# Side-chain substitutions in a minibinder against an SCP2 domain-containing protein

The site on this SCP2 domain-containing protein from Pseudonocardiaceae poses a mixed chemical problem. Its helices and loops present phenylalanine, leucine and methionine beside charged and polar groups, so a binder must cover nonpolar surface while accommodating neighbors that favor water. The starting design is a 69-residue minibinder that meets the site with its second and third helices. All structures and binding changes described here are predictions from a computational model, not observations.

Target sequence: MSEFGGALDEFADGLDVGALTPEQFLRLLDTLHMLEDSGAGASLSALSTEVLARVVGRTSKQQLRVACEHPRLRPVLLREVFRRMSEQLVPERVKYVTLVVAWRFPDGEGDYERFYTLIEDGRCSWSTRPYEHVDTTITVEADDFLRMATGNVGVPAMFITGKIKVRGDYTPALRLVGYFDLPKPA

Starting binder sequence: MKKNSLRYLKENDKWVERMVKLMEKLEGKIGGGSKKQKKKIKKVVKNFFDLFFEIVEARIKREEKEEKQ

Modelled complex:
Amino acid sequence: MSEFGGALDEFADGLDVGALTPEQFLRLLDTLHMLEDSGAGASLSALSTEVLARVVGRTSKQQLRVACEHPRLRPVLLREVFRRMSEQLVPERVKYVTLVVAWRFPDGEGDYERFYTLIEDGRCSWSTRPYEHVDTTITVEADDFLRMATGNVGVPAMFITGKIKVRGDYTPALRLVGYFDLPKPA
Amino acid sequence: MKKNSLRYLKENDKWVERMVKLMEKLEGKIGGGSKKQKKKIKKVVKNFFDLFFEIVEARIKREEKEEKQ
């Protein structure tokens, strides 16, 4: 962990983020995003996954929703979570797994933003480029995905409340989250 | 400033300390950086201060109202 990453963790973990208005929360995120643009090697990616998960757990519904609806922040948040989730793959759980999952995030205009997870040869990667063959398609709102991928909402709860829609093979969708060692925020 | 407001500010001093520490690390990263990089980091630092003071001021005003009730 870099010295900057340690300082970012302490700042983020100590912040009562839920007390911010949605507008203040967006300003905080936009300010942190400016670090990436600085070119100084300071990045939101320096935040540990455990602290990120705790911060997500402290956000209100409205805070996370407005961040995920924000045109500049939405792709940043989704890409960061996909990167971290891919790094959390447990190779021994996918030894014989070859799987392509399409993720569809409704954009509010009748279309979807699309991401893909590839699990192959004990490795996981993500992409926005489509695959010719997809085993399973999962449709979910971006804010619900962020909560699930950071361990703040369990997959069974997502199904029970109707937040996940699956097309294609259901078996990989049911097993998918178990392939990853997701954070367990308090 | 009232006693309860001073206690509230002291409880938020840890957040101030963390913010200052983060800014010091950012300043360390601009050593050898371009004029453009330094300007961007100064803007980030300013934005954090503006947001922090806005949050603290709102909380102090809220506590002052609650004490009068």
């Amino acid at each position: 962990m870099s010295e900057f990453g340690g300082a970012l963790d302490e700042f983020a973990d100590g912040l009562d983020v839920g007390a911010l208005t949605p507008e203040q929360f967006l300003r905080l995120l936009d300010t942190l995003h400016m670090l990436e643009d600085s070119g100084a090697g300071a990045s939101l990616s320096a935040l540990s996954t455990e602290v990120l998960a705790r911060v997500v757990g402290r956000t209100s519904k409205q805070q996370l929703r407005v961040a995920c609806e924000h045109p500049r922040l939405r792709p940043v948040l989704l890409r960061e979570v996909f990167r971290r989730m891919s790094e959390q793959l447990v190779p021994e759980r996918v030894k014989y797994v070859t799987l392509v999952v399409a993720w569809r995030f409704p954009d509010g205009e009748g279309d979807y933003e699309r991401f893909y997870t590839l699990i192959e040869d004990g490795r996981c990667s993500w992409s926005t480029r489509p695959y010719e063959h997809v085993d399973t398609t999962i449709t979910v709102e971006a804010d619900d995905f962020l909560r699930m991928a950071t361990g703040n909402v369990g997959v069974p709860a997502m199904f029970i409340t109707g937040k996940i829609k699956v097309r294609g093979d259901y078996t990989p969708a049911l097993r998918l989250v178990g392939y990853f060692d997701l954070p367990k925020p308090a | 400033m009232k006693k309860n407001s001073l206690r509230y500010l002291k409880e938020n001093d840890k957040w101030v300390e963390r913010m200052v520490k983060l800014m010091e690390k950012l300043e360390g990263k601009i050593g050898g950086g371009s004029k453009k990089q330094k300007k961007k980091i100064k803007k980030v630092v300013k934005n954090f201060f503006d947001l922090f003071f806005e949050i603290v001021e709102a909380r102090i005003k809220r506590e002052e109202k609650e004490e009068k009730q």

Each variant is built on and compared with the current lead, initially the starting design. Substitutions always refer to the binder.

## Met19 to Ser

This change is predicted to help binding, and the variant becomes the current lead. Serine, like methionine, lies against target Phe11, while nearby binder Trp15 gains a hydrogen bond to that residue's backbone. The smaller side chain may give the tryptophan room to settle, although contacts also shift elsewhere.

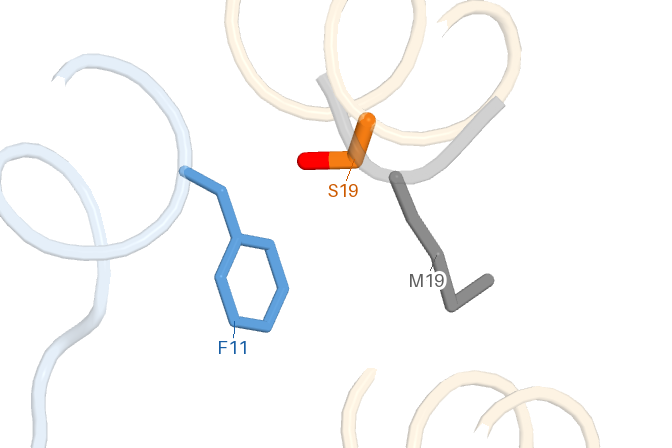
Met19 to Ser beside target Phe11, with the old side chain in gray, the new one in orange and target residues in blue. In every panel, a dashed line is a polar contact in that particular model; the description keeps to bonds found in a majority of the models.

## Trp15 to Phe

Where Trp15 becomes Phe, predicted affinity slips. Phenylalanine still meets target Phe11 and Leu15, but loses the contact with Gly14 and the hydrogen bond to the Phe11 backbone. Its ring has no NH donor, which plausibly accounts for the loss. Trp15 stays.

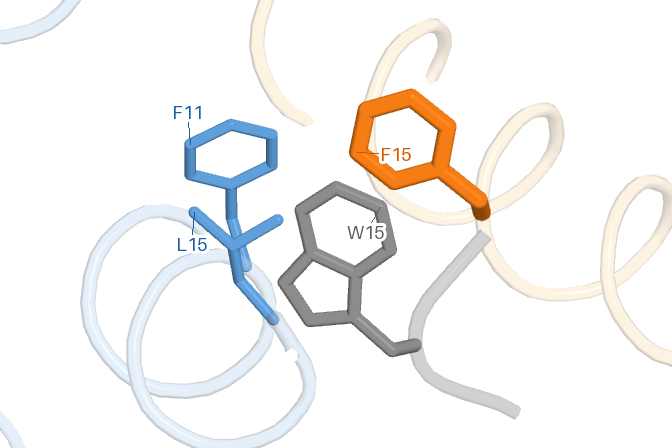
Trp15 to Phe near target Phe11 and Leu15, with the old binder laid onto the new pose.

## Met23 to Phe and Phe48 to Tyr

These substitutions are expected to weaken binding and are not kept. In the lead, Met23 only grazes target Phe11, whereas Phe48 sits against target Phe11, Thr31 and Leu35. The variant cannot be placed reliably on the target. A hydroxyl may be costly in these largely nonpolar surroundings, but the added bulk at position 23 could also matter.

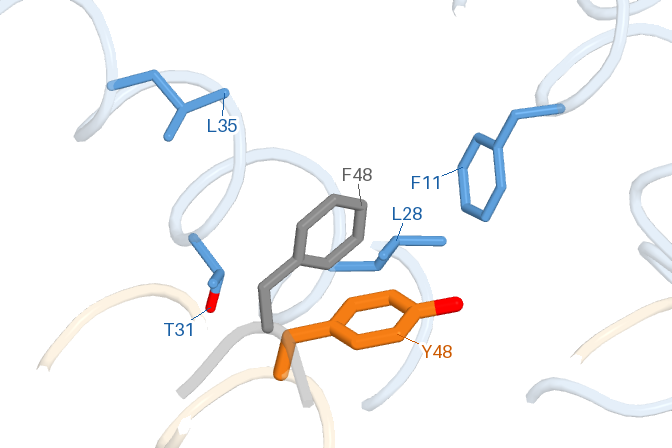
Phe48 to Tyr among target Phe11, Leu28, Thr31 and Leu35.

## Met23 to Arg and Lys25 to Val

On the model's reading, this pair is a loss for binding, and the lead stands. Arg23 finds no lasting partner. Val25 keeps the lysine's contact with target Phe4 and adds Glu3, but binder Phe48 loses target Thr31 and Leu35. That looser packing may be the cost, and either substitution could cause it.

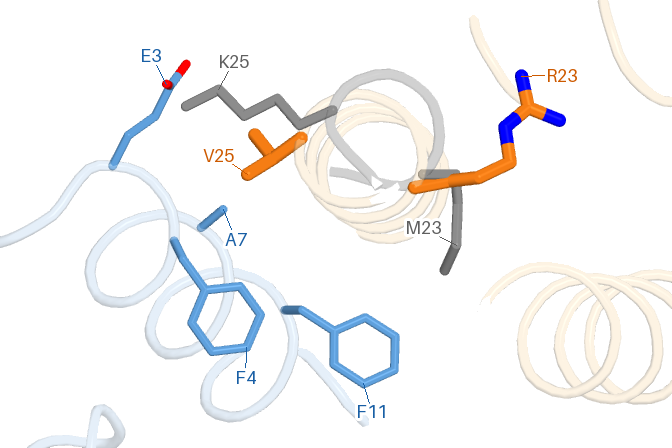
Met23 to Arg and Lys25 to Val, with target Glu3, Phe4, Ala7 and Phe11.

## Leu26 to Ala

The predicted affinity of this variant comes out behind the current lead. Alanine still reaches target Phe4 and Leu35, but offers less nonpolar surface, and binder Trp15 loses its hydrogen bond. Leucine's bulk probably helps seat the second helix, and it is retained.

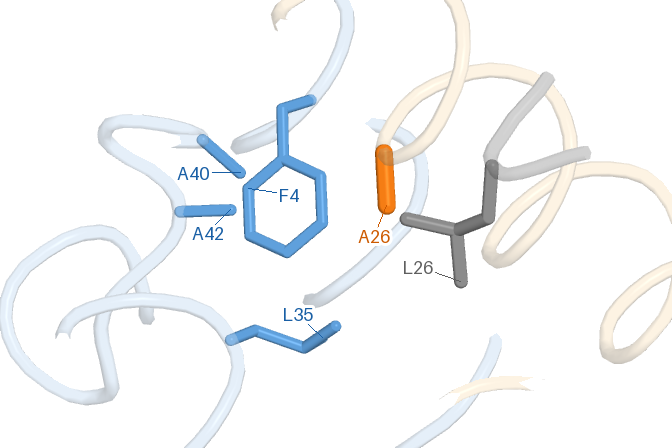
Leu26 to Ala beside target Phe4 and Leu35.

## Lys29 to Trp and Ile41 to Ser

The double change helps binding in the model and gives the next lead. Lys29 rests on target Phe4, whereas Trp29 lies across target Ser38, Gly39 and Ala40, where small side chains leave room for a broad ring. Position 41 only skims target Ser38 before and after. The new coverage is a plausible source of the gain, though the substitutions are not tested separately.

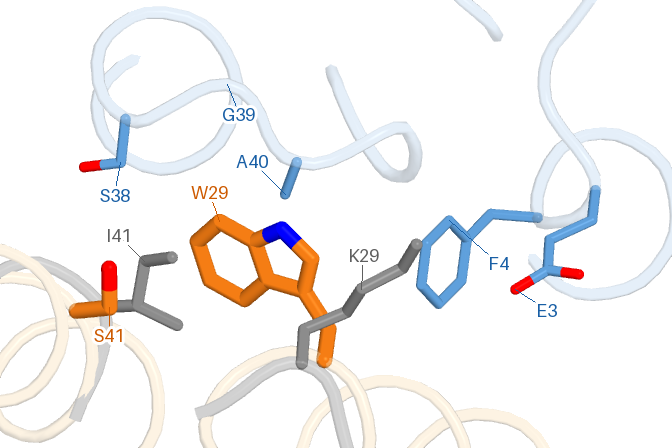
Lys29 to Trp and Ile41 to Ser, with target Phe4, Ser38, Gly39 and Ala40.

## Arg18 to Glu and Leu51 to Met

With these substitutions, computed affinity falls, and neither is kept. Met51 retains target Arg27 and Leu28 but loses Gln24, as does the hydrogen bond from binder Glu54. Glu18, like the arginine, makes only marginal contact with target Glu10, yet brings a like charge near it. Either effect could contribute.

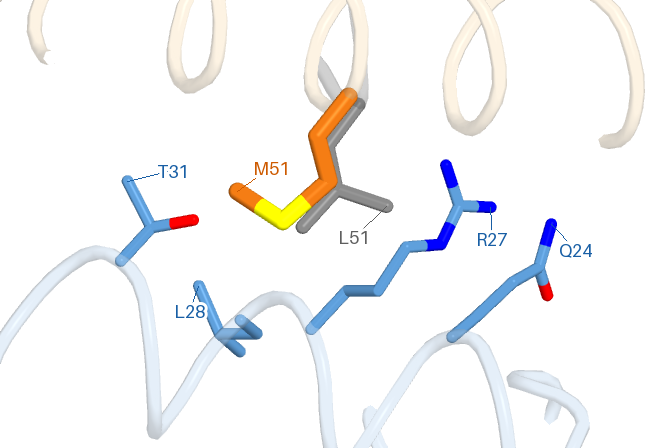
Leu51 to Met beside target Gln24, Arg27 and Leu28.

## Phe48 to Met and Asp50 to Glu

This pair is expected to weaken binding, so the lead is unchanged. Met48 touches target Phe11 and Thr31 but no longer Leu35, while either acid at position 50 merely brushes target Arg27. A flexible chain may fill this space less well than an aromatic ring.

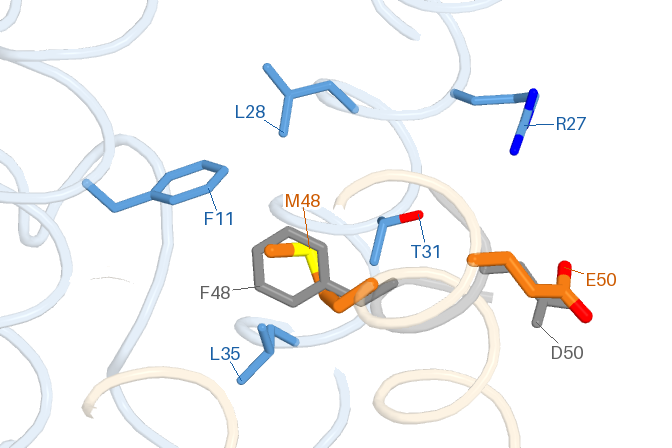
Phe48 to Met and Asp50 to Glu, with target Phe11, Arg27, Thr31 and Leu35.

## Gln37 to Phe and Asp50 to Asn

By the calculation, this variant is a large loss for binding and is set aside. No dependable binding geometry emerges. In the lead, Gln37 and Asp50 make only glancing contact with target Ser38 and Arg27, respectively, so the contacts do not explain the size of the effect.

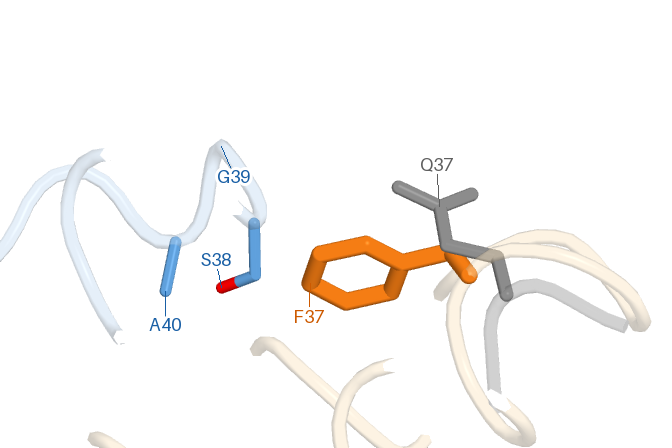
Gln37 to Phe near target Ser38, Gly39 and Ala40.

## Phe48 to Tyr and Leu51 to Ile

Predicted affinity comes out far behind the current lead, which stands. The model again cannot settle on a complex. Both original residues are well engaged, Phe48 with target Phe11, Thr31 and Leu35, and Leu51 with target Gln24, Arg27 and Leu28. The added hydroxyl, isoleucine's branching near the backbone, or both may disturb this fit.

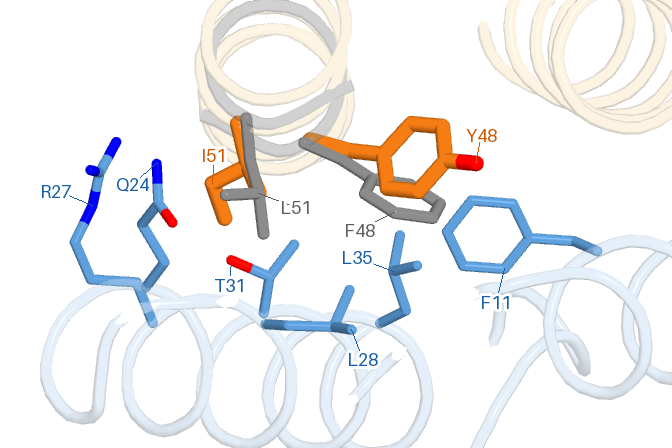
Phe48 to Tyr and Leu51 to Ile, with target Phe11, Gln24, Arg27, Leu28, Thr31 and Leu35.

## Val44 to Ile and Asn47 to Arg

The combined change is predicted to help binding and is carried forward. Ile44 keeps valine's contacts with target Met34 and Leu35. Asn47 scarcely reaches target Arg27 and Thr31, whereas Arg47 forms a salt bridge with target Asp30, hydrogen bonds to Thr31 and lies along Met34. Arginine's long stem and charged tip appear to suit this mixed surface, although the isoleucine may share the credit.

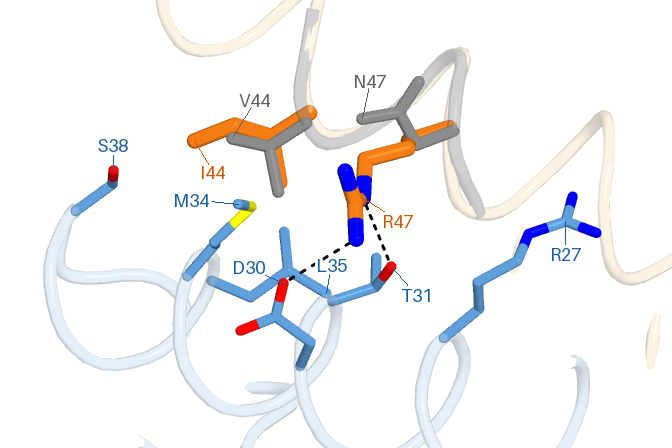
Val44 to Ile and Asn47 to Arg, with target Asp30, Thr31, Met34 and Leu35.

## Arg18 to Thr and Ala58 to Asp

Where both substitutions are made, predicted affinity climbs, and the variant takes the lead. Thr18 stays against target Glu10 but gives up the salt bridge that Arg18 makes in the preceding lead. Asp58 hydrogen bonds to target Gln24, where alanine has no steady partner. The new bond may outweigh the lost ion pair, which could be worth little if exposed to water.

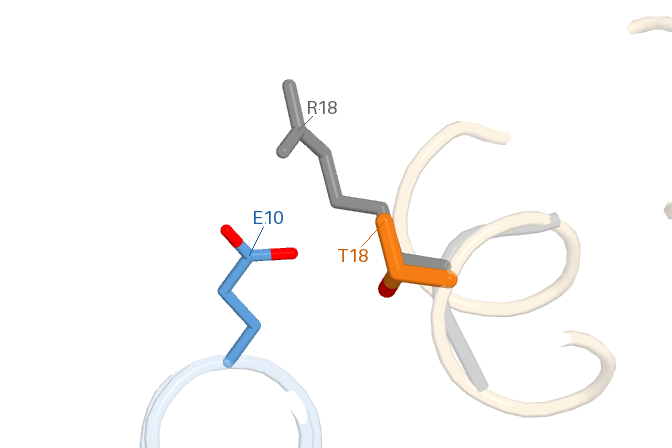
Arg18 to Thr beside target Glu10.

## Gly28 to Lys and Val45 to Lys

These substitutions are expected to weaken binding sharply and are dropped. Position 28 makes no persistent target contact in either form, and Lys45 loses valine's slight contact with target Leu35. Binder Glu54 also comes close to the like-charged target Glu23. A charge at position 45 might disturb the binder's own packing, but the contacts leave the cause uncertain.

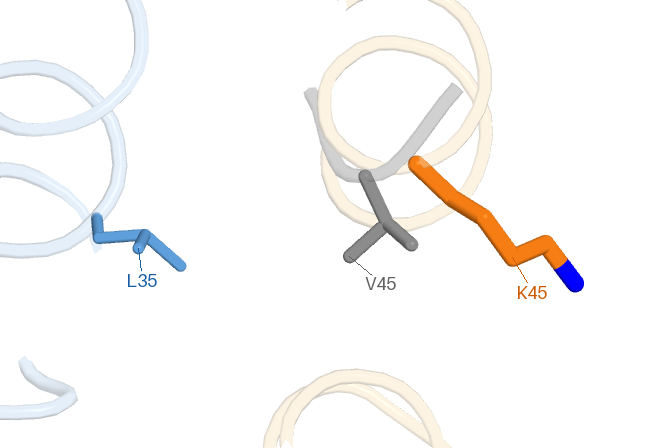
Val45 to Lys near target Leu35.

## Ser41 to Ile and Val56 to Gly

In the model, this pair is a large loss for binding, and neither is adopted. Ile41 gains only faint contact with target Ser38 and Ala40, and position 56 remains unengaged. Elsewhere, binder Trp15 loses its hydrogen bond and binder Lys25 leaves target Phe4 and Ala7. Glycine may destabilize the third helix, though the returning isoleucine could also contribute.

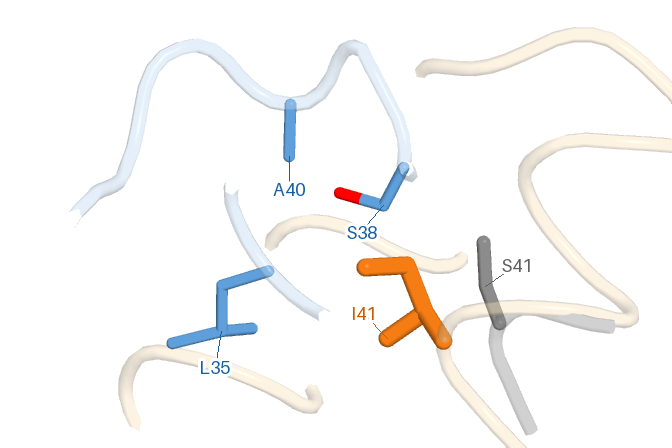
Ser41 to Ile near target Leu35, Ser38 and Ala40.

## Phe48 to Tyr and Glu54 to Lys

The computed affinity of this variant falls far behind the current lead, which is retained. Its placement on the target is unreliable. Glu54 in the lead hydrogen bonds to target Gln24 and forms a salt bridge with target Arg27, which lysine would be expected to repel. Every variant carrying Tyr48 lacks a credible pose, implicating the tyrosine, although it is never tested alone.

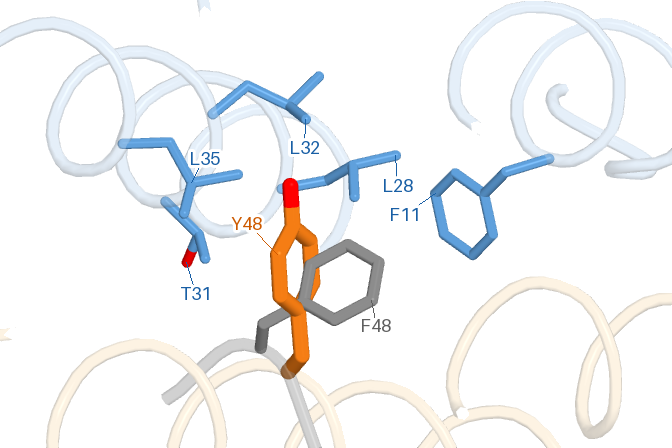
Phe48 to Tyr among target Phe11, Leu28, Thr31, Leu32 and Leu35.

## Tyr8 to Leu

This change is predicted to be roughly neutral for binding, and the lead keeps Tyr8. The position lies in the first helix, and neither side chain engages the target consistently, which fits the outcome.

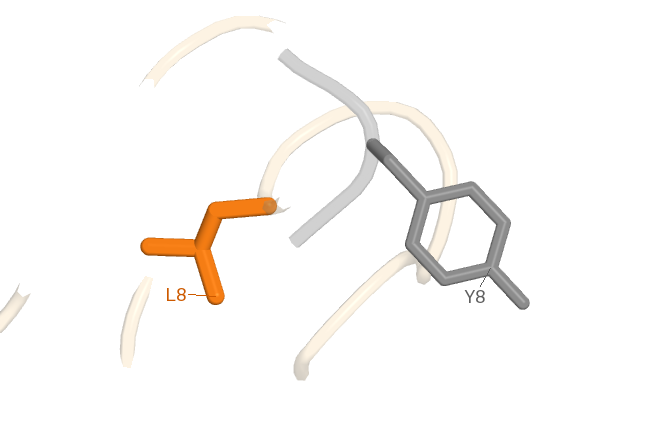
Tyr8 to Leu, with no target residue close enough to be drawn.

## Trp15 to Phe and Lys40 to Glu

With this pair, modelled affinity slips, and the lead holds. Phe15 preserves the contacts with target Phe11, Gly14 and Leu15, but again lacks the backbone hydrogen bond. Position 40 only brushes target Ser38 with either charge. Together with the earlier single substitution, this suggests that the tryptophan's donor matters beyond its packing.

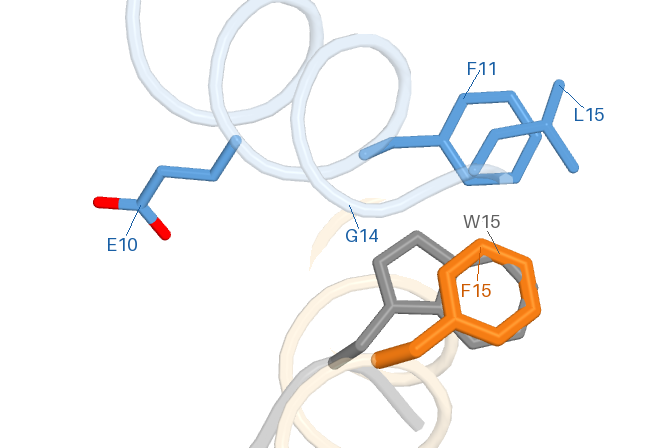
Trp15 to Phe with target Glu10, Phe11, Gly14 and Leu15.

## Leu6 to Lys and Lys25 to Ala

These substitutions are expected to weaken binding greatly and are not kept. Ala25 still touches target Phe4 but loses Ala7, which the longer lysine reaches. Position 6 has no stable target contact either way. So small a contact change hardly explains the result, and replacing Leu6 with a charge may unsettle the binder's fold.

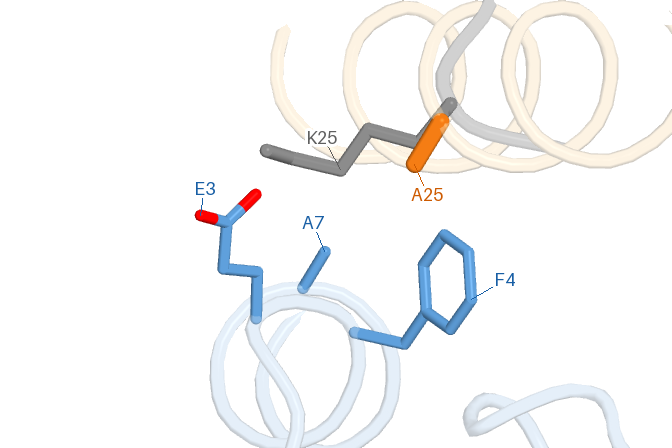
Lys25 to Ala near target Glu3, Phe4 and Ala7.

## The final design

The best design overall is the lead established by Arg18 to Thr and Ala58 to Asp. It also carries Ser19, Trp29, Ser41, Ile44 and Arg47. It is predicted to bind far better than the starting design, with a confidently modelled interface.

Final binder sequence: MKKNSLRYLKENDKWVETSVKLMEKLEGWIGGGSKKQKKKSKKIVKRFFDLFFEIVEDRIKREEKEEKQ

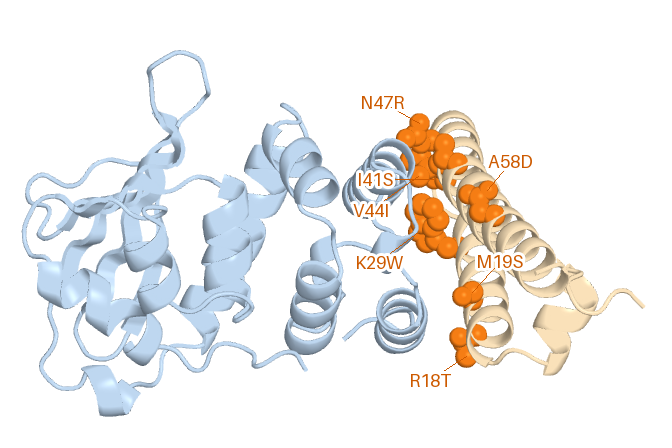
The final complex, with the target in pale blue, the binder in pale orange and side chains that differ from the start as orange spheres.

## What the target favors

The predictions favor a nonpolar center built around target Phe11. Binder Trp15 supplies a ring and a hydrogen bond donor, Phe48 an aromatic ring without a hydroxyl, and Leu22 aliphatic bulk, with small Ser19 alongside. Binder Leu26 and Ile44 extend the cover over target Phe4, Met34 and Leu35, while Leu51 and Ile55 reach target Leu28 and Leu20, respectively. Long Lys25 spans target Phe4 and Ala7, and broad Trp29 covers target Ser38 to Ala40.

At the rim, the predictions favor matched polar groups: binder Arg47 for target Asp30 and Thr31, Glu54 for target Gln24 and Arg27, and Asp58 for target Gln24. Several of these preferences rest on paired substitutions and remain tentative.

Variants fare worse in the model when they remove the donor at position 15, shrink positions 25 or 26, replace Phe48 or Leu51, or reverse the charge at position 54. Those placing lysine or glycine at Leu6, Val45 or Val56 also fall far behind, so nonpolar binder residues warrant caution even where they make little or no contact with the target.